Substitutions in a nanobody against a Capnocytophaga Fic family protein

The target is a Fic family protein from Capnocytophaga, possibly a single domain of it: QGVENSRSKTQGVKRQGVKRQGVEKARSNKKEKIIERIIAFCQEPHTLQEIAQELGFSDRYKMKRKYINPLLGDVLQMTSVESKNAPTQKYVVISK

The starting nanobody, numbered sequentially along its chain: QVQLVESGGGLVQAGGSLRLSCAASGSTFRVPGMGWYRQAPGKQRDFLAVIGSDGKTYYADSVKGRFTISRDNAKNTAYLQMNSLKVEDTAVYYCAAVFPPRSLRRYWGQGTQVTVSS

Modelled complex:
């Protein structure tokens, strides 16, 4: 079996062992910090554009998929039932 | 589990000031986001101010410029400095803590009464 032919796999295992622990911890901390800011900002209703601008994201729909959608139903709610993707749709933390 | 204790409420004349404190206790590795809310009798609990673990603050328009939220991370305590108080500010004031994403639950204190007399 060619360990040399699987160099990214062999290098990945060695580097992945150390790198993955550090990368996973760093990514977890970053995601947690972004979510905290969303919760803080959305104590009052805001649109995706406003949230993206406040947090410094250039692609509000990518931000929505990655950070907003997982919070819907438990932490955040939409203020309108009309259109989920309307630019006027706002998001607010669930009270109580 | 987290416990929150509000203090600093009381009776104050309109135009006066009060400083509320919210001490958070319990086992936590991270300093949570902390916020202040109030509820007058027969009304919904209103958001006032929040401060994140990174120190970023947001305020409700109704109190912006009069109320200031701050925190002392060493004491795990949040403060609400309330200036230029009005009779309309009379309410029970609650603090809340928001833990990092794993909990996603908001924890509430028992509240402290603020009464503003004219």
């Amino acid at each position: 079996q060619g360990v040399e032919n699987s160099r990214s796999k062999t290098q990945g295992v060695k580097r992945q062992g150390v790198k993955r622990q550090g990368v996973e911890k760093a990514r977890s901390n970053k995601k947690e910090k972004i979510i905290e800011r969303i919760i803080a900002f959305c104590q009052e209703p805001h649109t995706l554009q406003e949230i993206a601008q406040e947090l410094g994201f250039s692609d509000r729909y990518k931000m929505k998929r990655k950070y907003i959608n997982p919070l819907l139903g438990d932490v955040l709610q939409m203020t309108s039932v009309e259109s989920k993707n309307a630019p006027t749709q706002k998001y607010v933390v669930i009270s109580k | 589990q987290v416990q929150l204790v509000e203090s600093g409420g009381g009776l104050v004349q309109a135009g006066g000031s009060l400083r509320l404190s919210c001490a958070a206790s319990g086992s936590t590795f991270r300093v949570p986001g902390m916020g202040w809310y109030r509820q007058a009798p027969g009304k919904q609990r209103d958001f006032l101010a929040v401060i994140g673990s990174d120190g970023k603050t947001y305020y409700a328009d109704s109190v912006k410029g009069r109320f200031t939220i701050s925190r002392d991370n060493a004491k795990n305590t949040a403060y609400l400095q309330m200036n230029s108080l009005k009779v309309e500010d009379t309410a029970v004031y609650y603090c809340a803590a928001v833990f990092p994403p794993r909990s996603l639950r908001r924890y509430w204190g028992q509240g402290t009464q603020v009464t503003v007399s004219s």

All structures here are predictions, and every binding outcome was computed from them rather than measured.

The first variant made the substitution G52→L in the nanobody's CDR2, where the glycine had no steady contact with the target. Computed binding went up, and this became the baseline. The leucine lay against the target's helical residues E36, R37 and A40, while the nanobody's S53 lost a hydrogen bond to E36. Leucine probably filled empty space, covering the small alanine and the nonpolar stems of its charged neighbours.

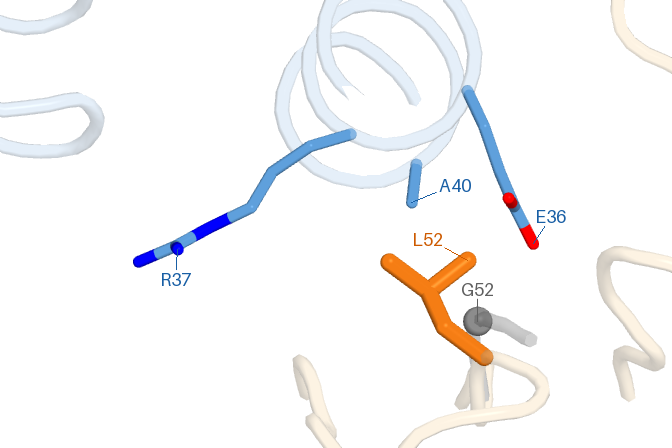
G52→L beside target E36, R37 and A40, with the old side chain in gray, the new one in orange and target residues in blue. Here and below, any dashes link polar atoms that lie close in one sampled model; the text counts only contacts that most of the models share.

Y58→R replaced a CDR2 tyrosine that rested against the target's R37, A40, F41 and E54 and hydrogen-bonded to R37 and E54. Computed binding fell sharply. Of those partners, arginine kept only F41, and the nanobody's L52 and K56 lost their packing against R37. A flexible, positive side chain apparently could not stand in for a flat ring with a hydroxyl, especially near the target's own arginine.

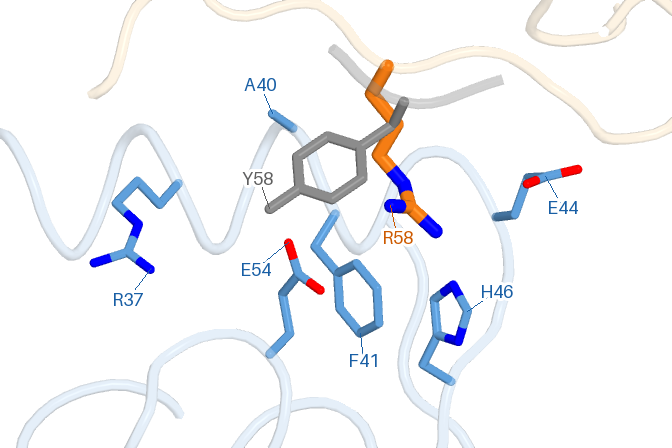
Y58→R with target R37, A40, F41 and E54.

The next variant paired Y59→S in CDR2 with R102→K in CDR3. The tyrosine only grazed target E44, and the arginine had no stable partner. Computed binding was essentially unchanged, so the baseline stayed. Serine still grazed E44, lysine brushed target D74, and the nanobody's P101 settled against V75. Both edited positions seemed too peripheral to matter much.

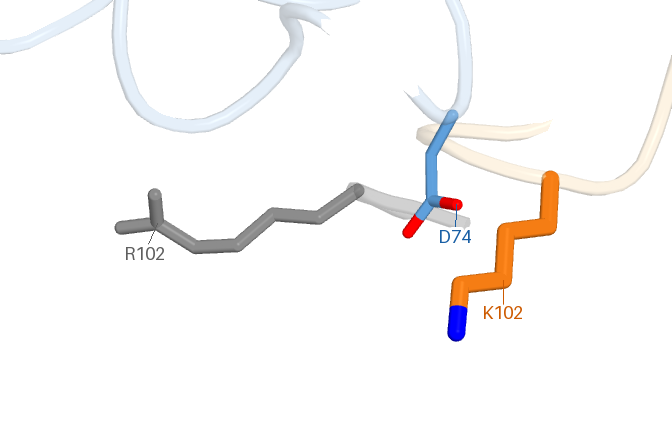
R102→K near target D74, with the old binder laid onto the new pose.

V50→H and Y59→L came together in CDR2, where the valine sat against target A40 and the tyrosine skimmed E44. The result was a large drop in computed binding. The new residues kept those same contacts, though the nanobody's K56 came away from target R37. Since position 59 had tolerated serine, the bulkier, more polar histidine was the likelier cause, but it was not tested alone.

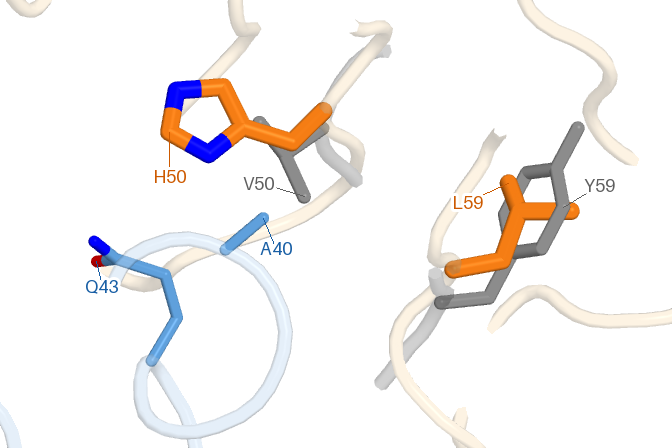
V50→H and Y59→L with target A40 and Q43.

In CDR3, R105→L and R106→G removed a pair of arginines. R105 had no regular contact, and R106 lightly touched the target's Q43, V93 and I94. Computed binding held about level, and neither substitution was kept. The replacements made no steady contacts, while the nanobody's framework Y37 gained packing against Q43. In this pose the arginines appeared to contribute little.

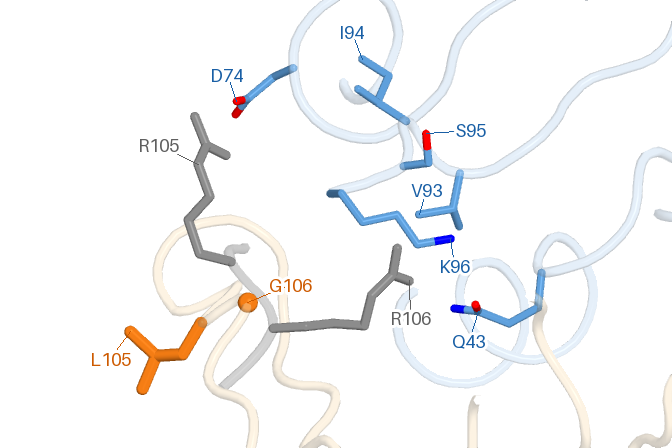
R105→L and R106→G with target Q43, D74, V93 and I94.

G33→N in CDR1 was combined with V98→T in CDR3. The glycine had no lasting contact, while the valine leaned on target I39. Again computed binding hardly moved, leaving the baseline in place. Asparagine just reached target E36, and threonine let go of I39. Elsewhere the nanobody's P101 gained contact with target E32 and its P32 lost E36, so small gains and losses may have cancelled.

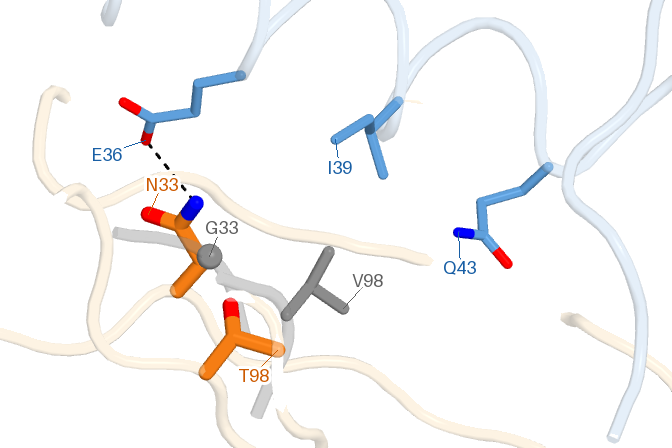
G33→N and V98→T with target E36, I39 and Q43.

Y58→R returned, this time with R105→F. The tyrosine spanned target R37, A40, F41 and E54, and R105 had no settled partner. Computed binding went down steeply. Phenylalanine found target I39, but R58 again held only F41, and the nanobody's K56 lost its salt bridge to E54. Y58→R alone had caused a large fall too, so it was probably enough to explain this one.

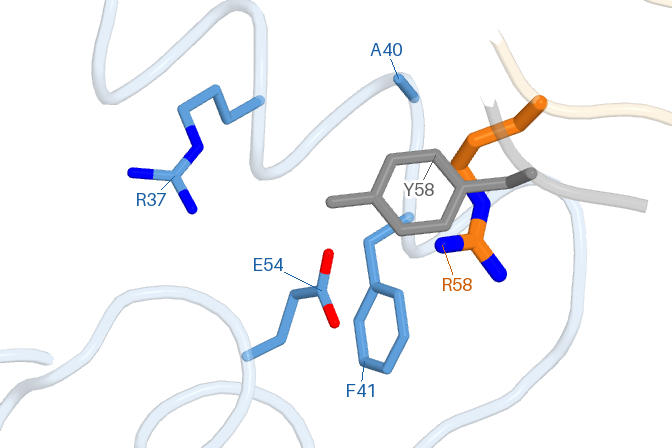
Y58→R with target R37, A40, F41 and E54.

V50→L, on its own, lengthened the CDR2 side chain lying against target A40. This lowered computed binding. Leucine still touched A40, but the nanobody's Y58 lost its hydrogen bond to target R37. The space seemed sized for valine, with even a modestly larger hydrophobic residue disturbing its neighbours.

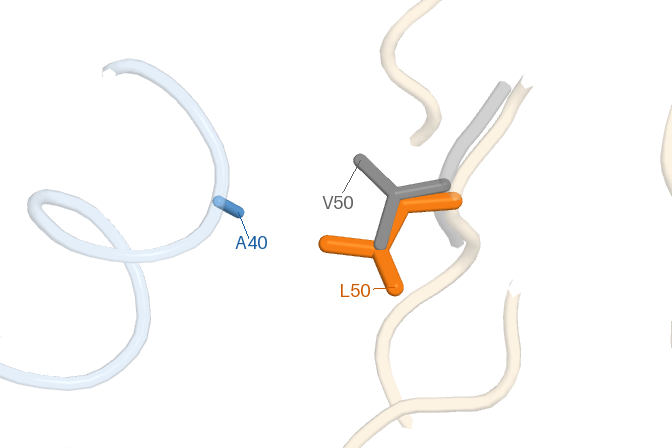
V50→L next to target A40.

L52→K put a positive charge in place of the leucine covering target E36, R37 and A40. Computed binding dropped a long way. The prediction could not place the nanobody reliably, so no new contacts could be read from it. Lysine might in principle have paired with E36, but bringing a charge up against A40 and the positive R37 plausibly cost more.

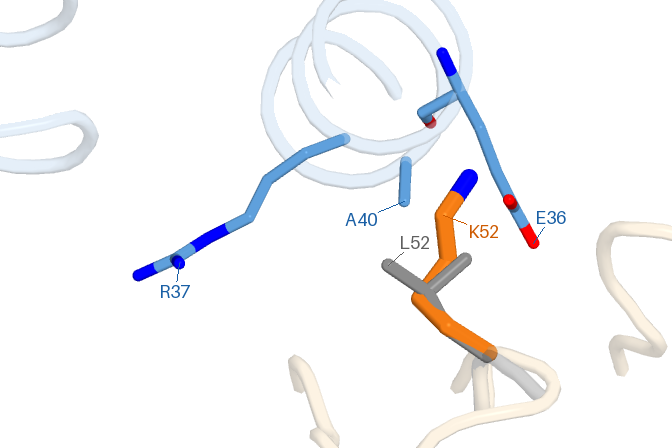
L52→K with target E36, R37 and A40, the variant laid onto the earlier design's pose.

Another variant joined G33→R with R106→L. The CDR1 glycine made no steady contact, and the CDR3 arginine skimmed target Q43, V93 and I94. Computed binding was much lower. The pose shifted, with R33 lying across target E36, I39 and A40 and forming a salt bridge to E36, while L106 had no stable partner. These contacts did not explain the loss, though burying a charge beside I39 and A40 may have been costly.

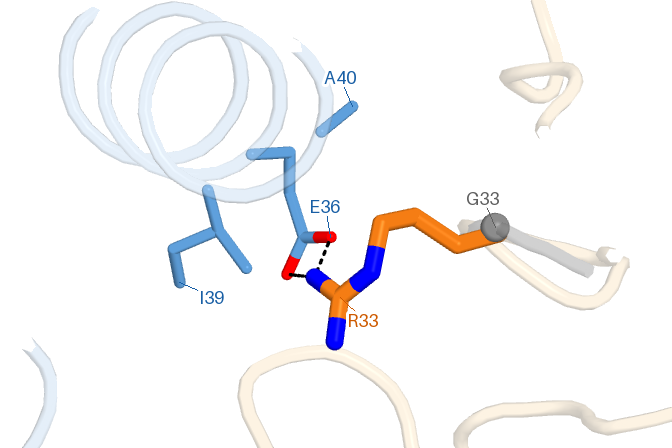
G33→R with target E36, I39 and A40.

Y58→I and V98→L exchanged the tyrosine bridging target R37, A40, F41 and E54 and the valine resting on I39. A large fall in computed binding followed. Isoleucine kept A40 and F41 but lost the hydrogen bonds to R37 and E54, and L98 left I39 to brush Q43. Hydrophobic bulk alone was probably insufficient at position 58, although the second substitution may have contributed.

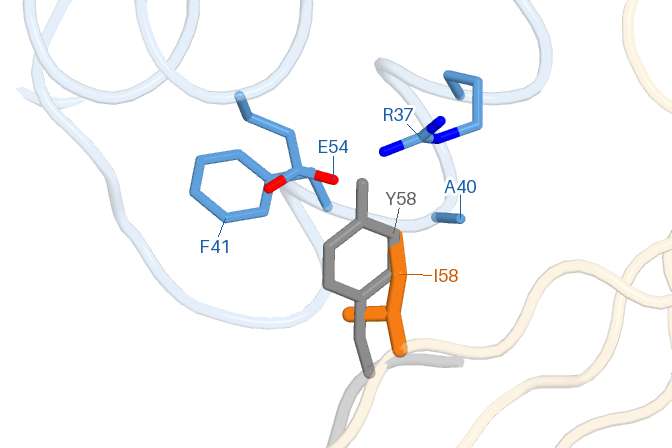
Y58→I with target R37, A40, F41 and E54.

G33→L arrived with P101→R, replacing the CDR1 glycine that lacked a steady partner and a CDR3 proline at the edge of target V75. Computed binding rose, and both substitutions joined L52 in the baseline. L33 nestled against target E36, I39 and A40, the nanobody's P100 gained I39, and R101 only grazed V75. Leucine covered the same patch that arginine had, without a charge, which made it the likelier contributor, though neither substitution was isolated.

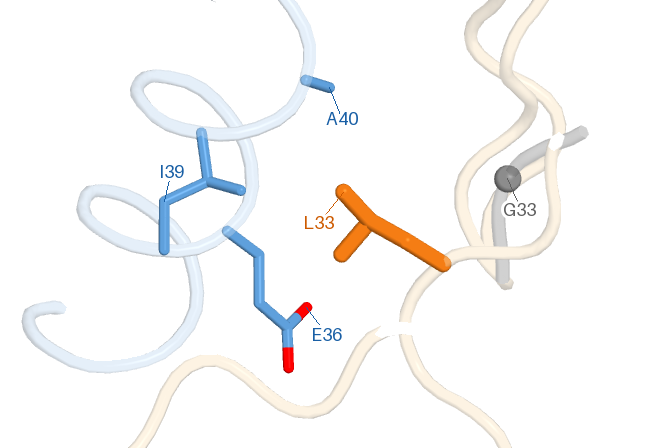
G33→L with target E36, I39 and A40.

F29→Q and V50→F altered a CDR1 phenylalanine that lay against target K25 and the CDR2 valine over A40. Computed binding went down. Glutamine lost K25, and although F50 reached both A40 and Q43, the nanobody's L52 came off A40. Crowding would fit the other enlargements at position 50, but the lost K25 contact could also have mattered.

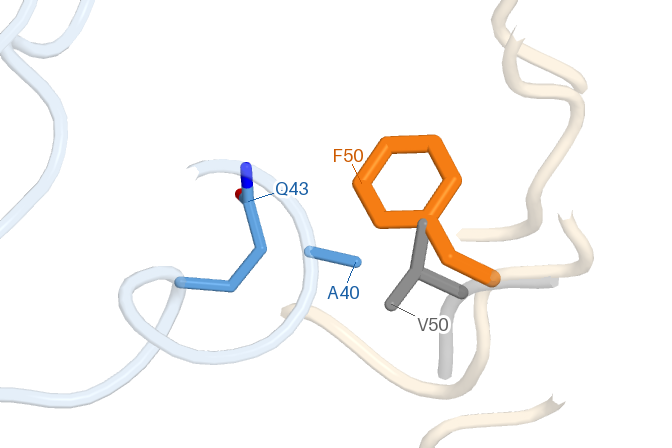
V50→F with target A40 and Q43.

R30→Y was tried alongside Y58→M. The CDR1 arginine just reached target K25, while the tyrosine covered A40, F41 and E54 and hydrogen-bonded to R37 and E54. This sent computed binding far down. In a shifted pose, Y30 had no steady contact, M58 retained only A40 and F41, and the nanobody's K56 lost both R37 and E54. Like isoleucine, methionine seemed to supply only the nonpolar half of tyrosine's job.

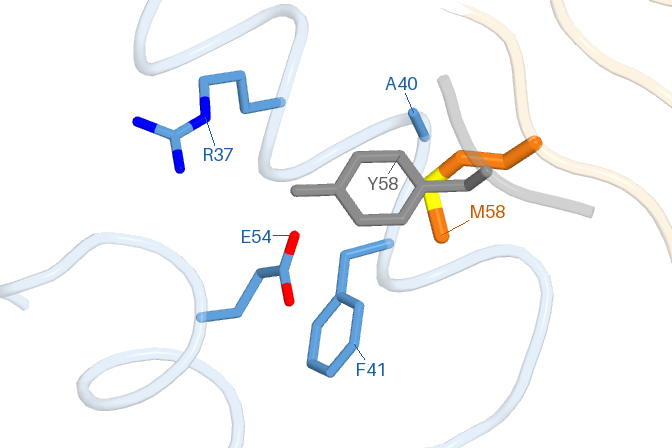
Y58→M with target R37, A40, F41 and E54.

L52→N and P100→I changed the leucine over target E36, R37 and A40 and a CDR3 proline touching E36 and I39. Computed binding declined. The pose moved, and I100 kept the proline's partners while N52 held only E36. The nanobody's S53 gained hydrogen bonds to target K33 and E36, but these apparently did not make up for the lost nonpolar cover at position 52.

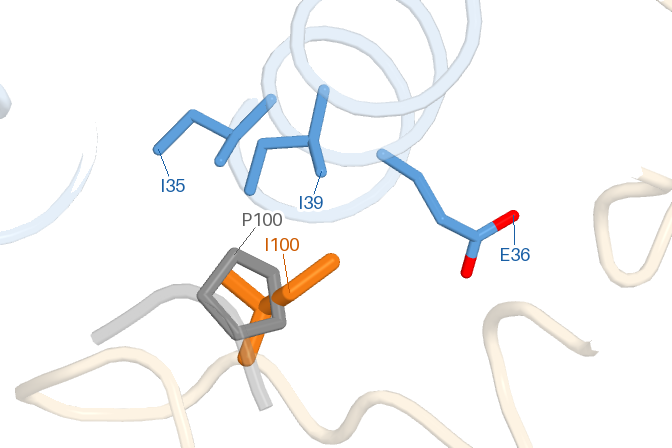
P100→I with target I35, E36 and I39.

P32→L in CDR1 was paired with Y59→G. The proline sat against target E36, and the tyrosine had only glancing contact with E44. Up went computed binding, and this variant became the baseline. The pose shifted so that L32 touched target E32 as well as E36, the nanobody's R30 formed a salt bridge with E32, and its L33 backbone hydrogen-bonded to E36. Its P100 gave up E36 and I39, while G59 still grazed E44. Replacing a rigid proline may have let CDR1 settle against the helix, though the glycine's share remained unknown.

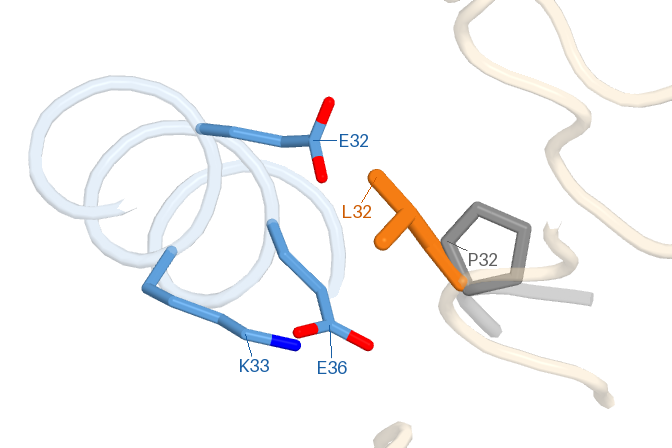
The nanobody's P32→L with target E32, K33 and E36.

R105→F and R106→H revisited the CDR3 arginines. In the current baseline, R105 formed a salt bridge with target D74 and a hydrogen bond to its backbone, despite lying near the positive K96. R106 rested on V93 and hydrogen-bonded to Q43 and the backbone of I94. Computed binding fell heavily. The pose shifted, F105 had no steady partner, H106 merely brushed I39, and the nanobody's L104 lost target I35. Arginines that were dispensable earlier had apparently become anchors in the newer pose.

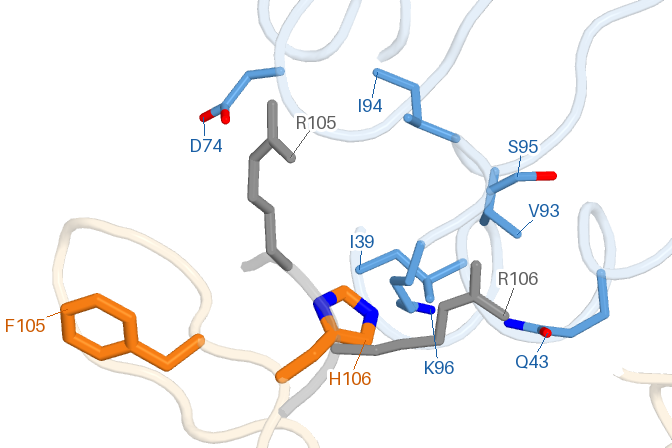
R105→F and R106→H with target Q43, D74, V93, I94 and K96.

The best design overall carried P32→L, G33→L, G52→L, Y59→G and P101→R. Its computed binding was far above that of the start, and its interface was predicted with confidence.

Its sequence: QVQLVESGGGLVQAGGSLRLSCAASGSTFRVLLMGWYRQAPGKQRDFLAVILSDGKTYGADSVKGRFTISRDNAKNTAYLQMNSLKVEDTAVYYCAAVFPRRSLRRYWGQGTQVTVSS

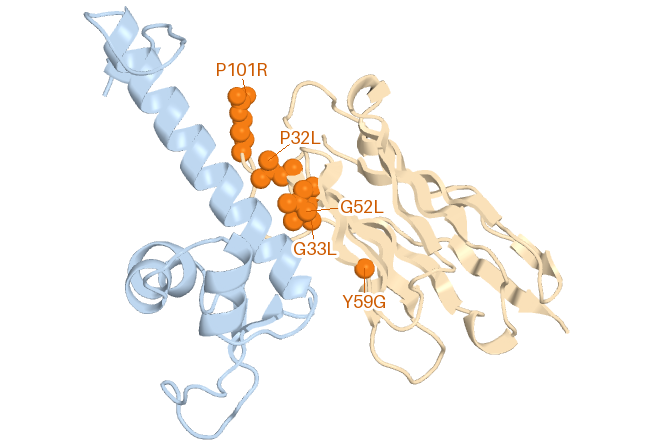
The final complex, with the target in pale blue, the nanobody in pale orange and side chains that differ from the start as orange spheres.

The predictions favor a binder that covers the target's helix from E32 to Q43 with fitted, uncharged side chains. Leucine at nanobody position 52 suited E36, R37 and A40. Leucines at 32 and 33 extended the cover to E32 and I39, though each arrived with a second substitution. Position 50 did best as a compact valine, and position 58 as tyrosine, whose ring covered A40 and F41 while it hydrogen-bonded to R37 and E54.

Around that core, the models favor positive residues that meet the target's acidic ones: R30 with E32, K56 with E54 and R105 with D74, with R106 holding Q43 and the I94 backbone. Nanobody position 59 looked tolerant. The predictions argue against enlarging position 50, replacing Y58, making position 52 polar or charged, and probably placing arginine at 33. They also caution against removing the CDR3 arginines once the pose has brought them into contact.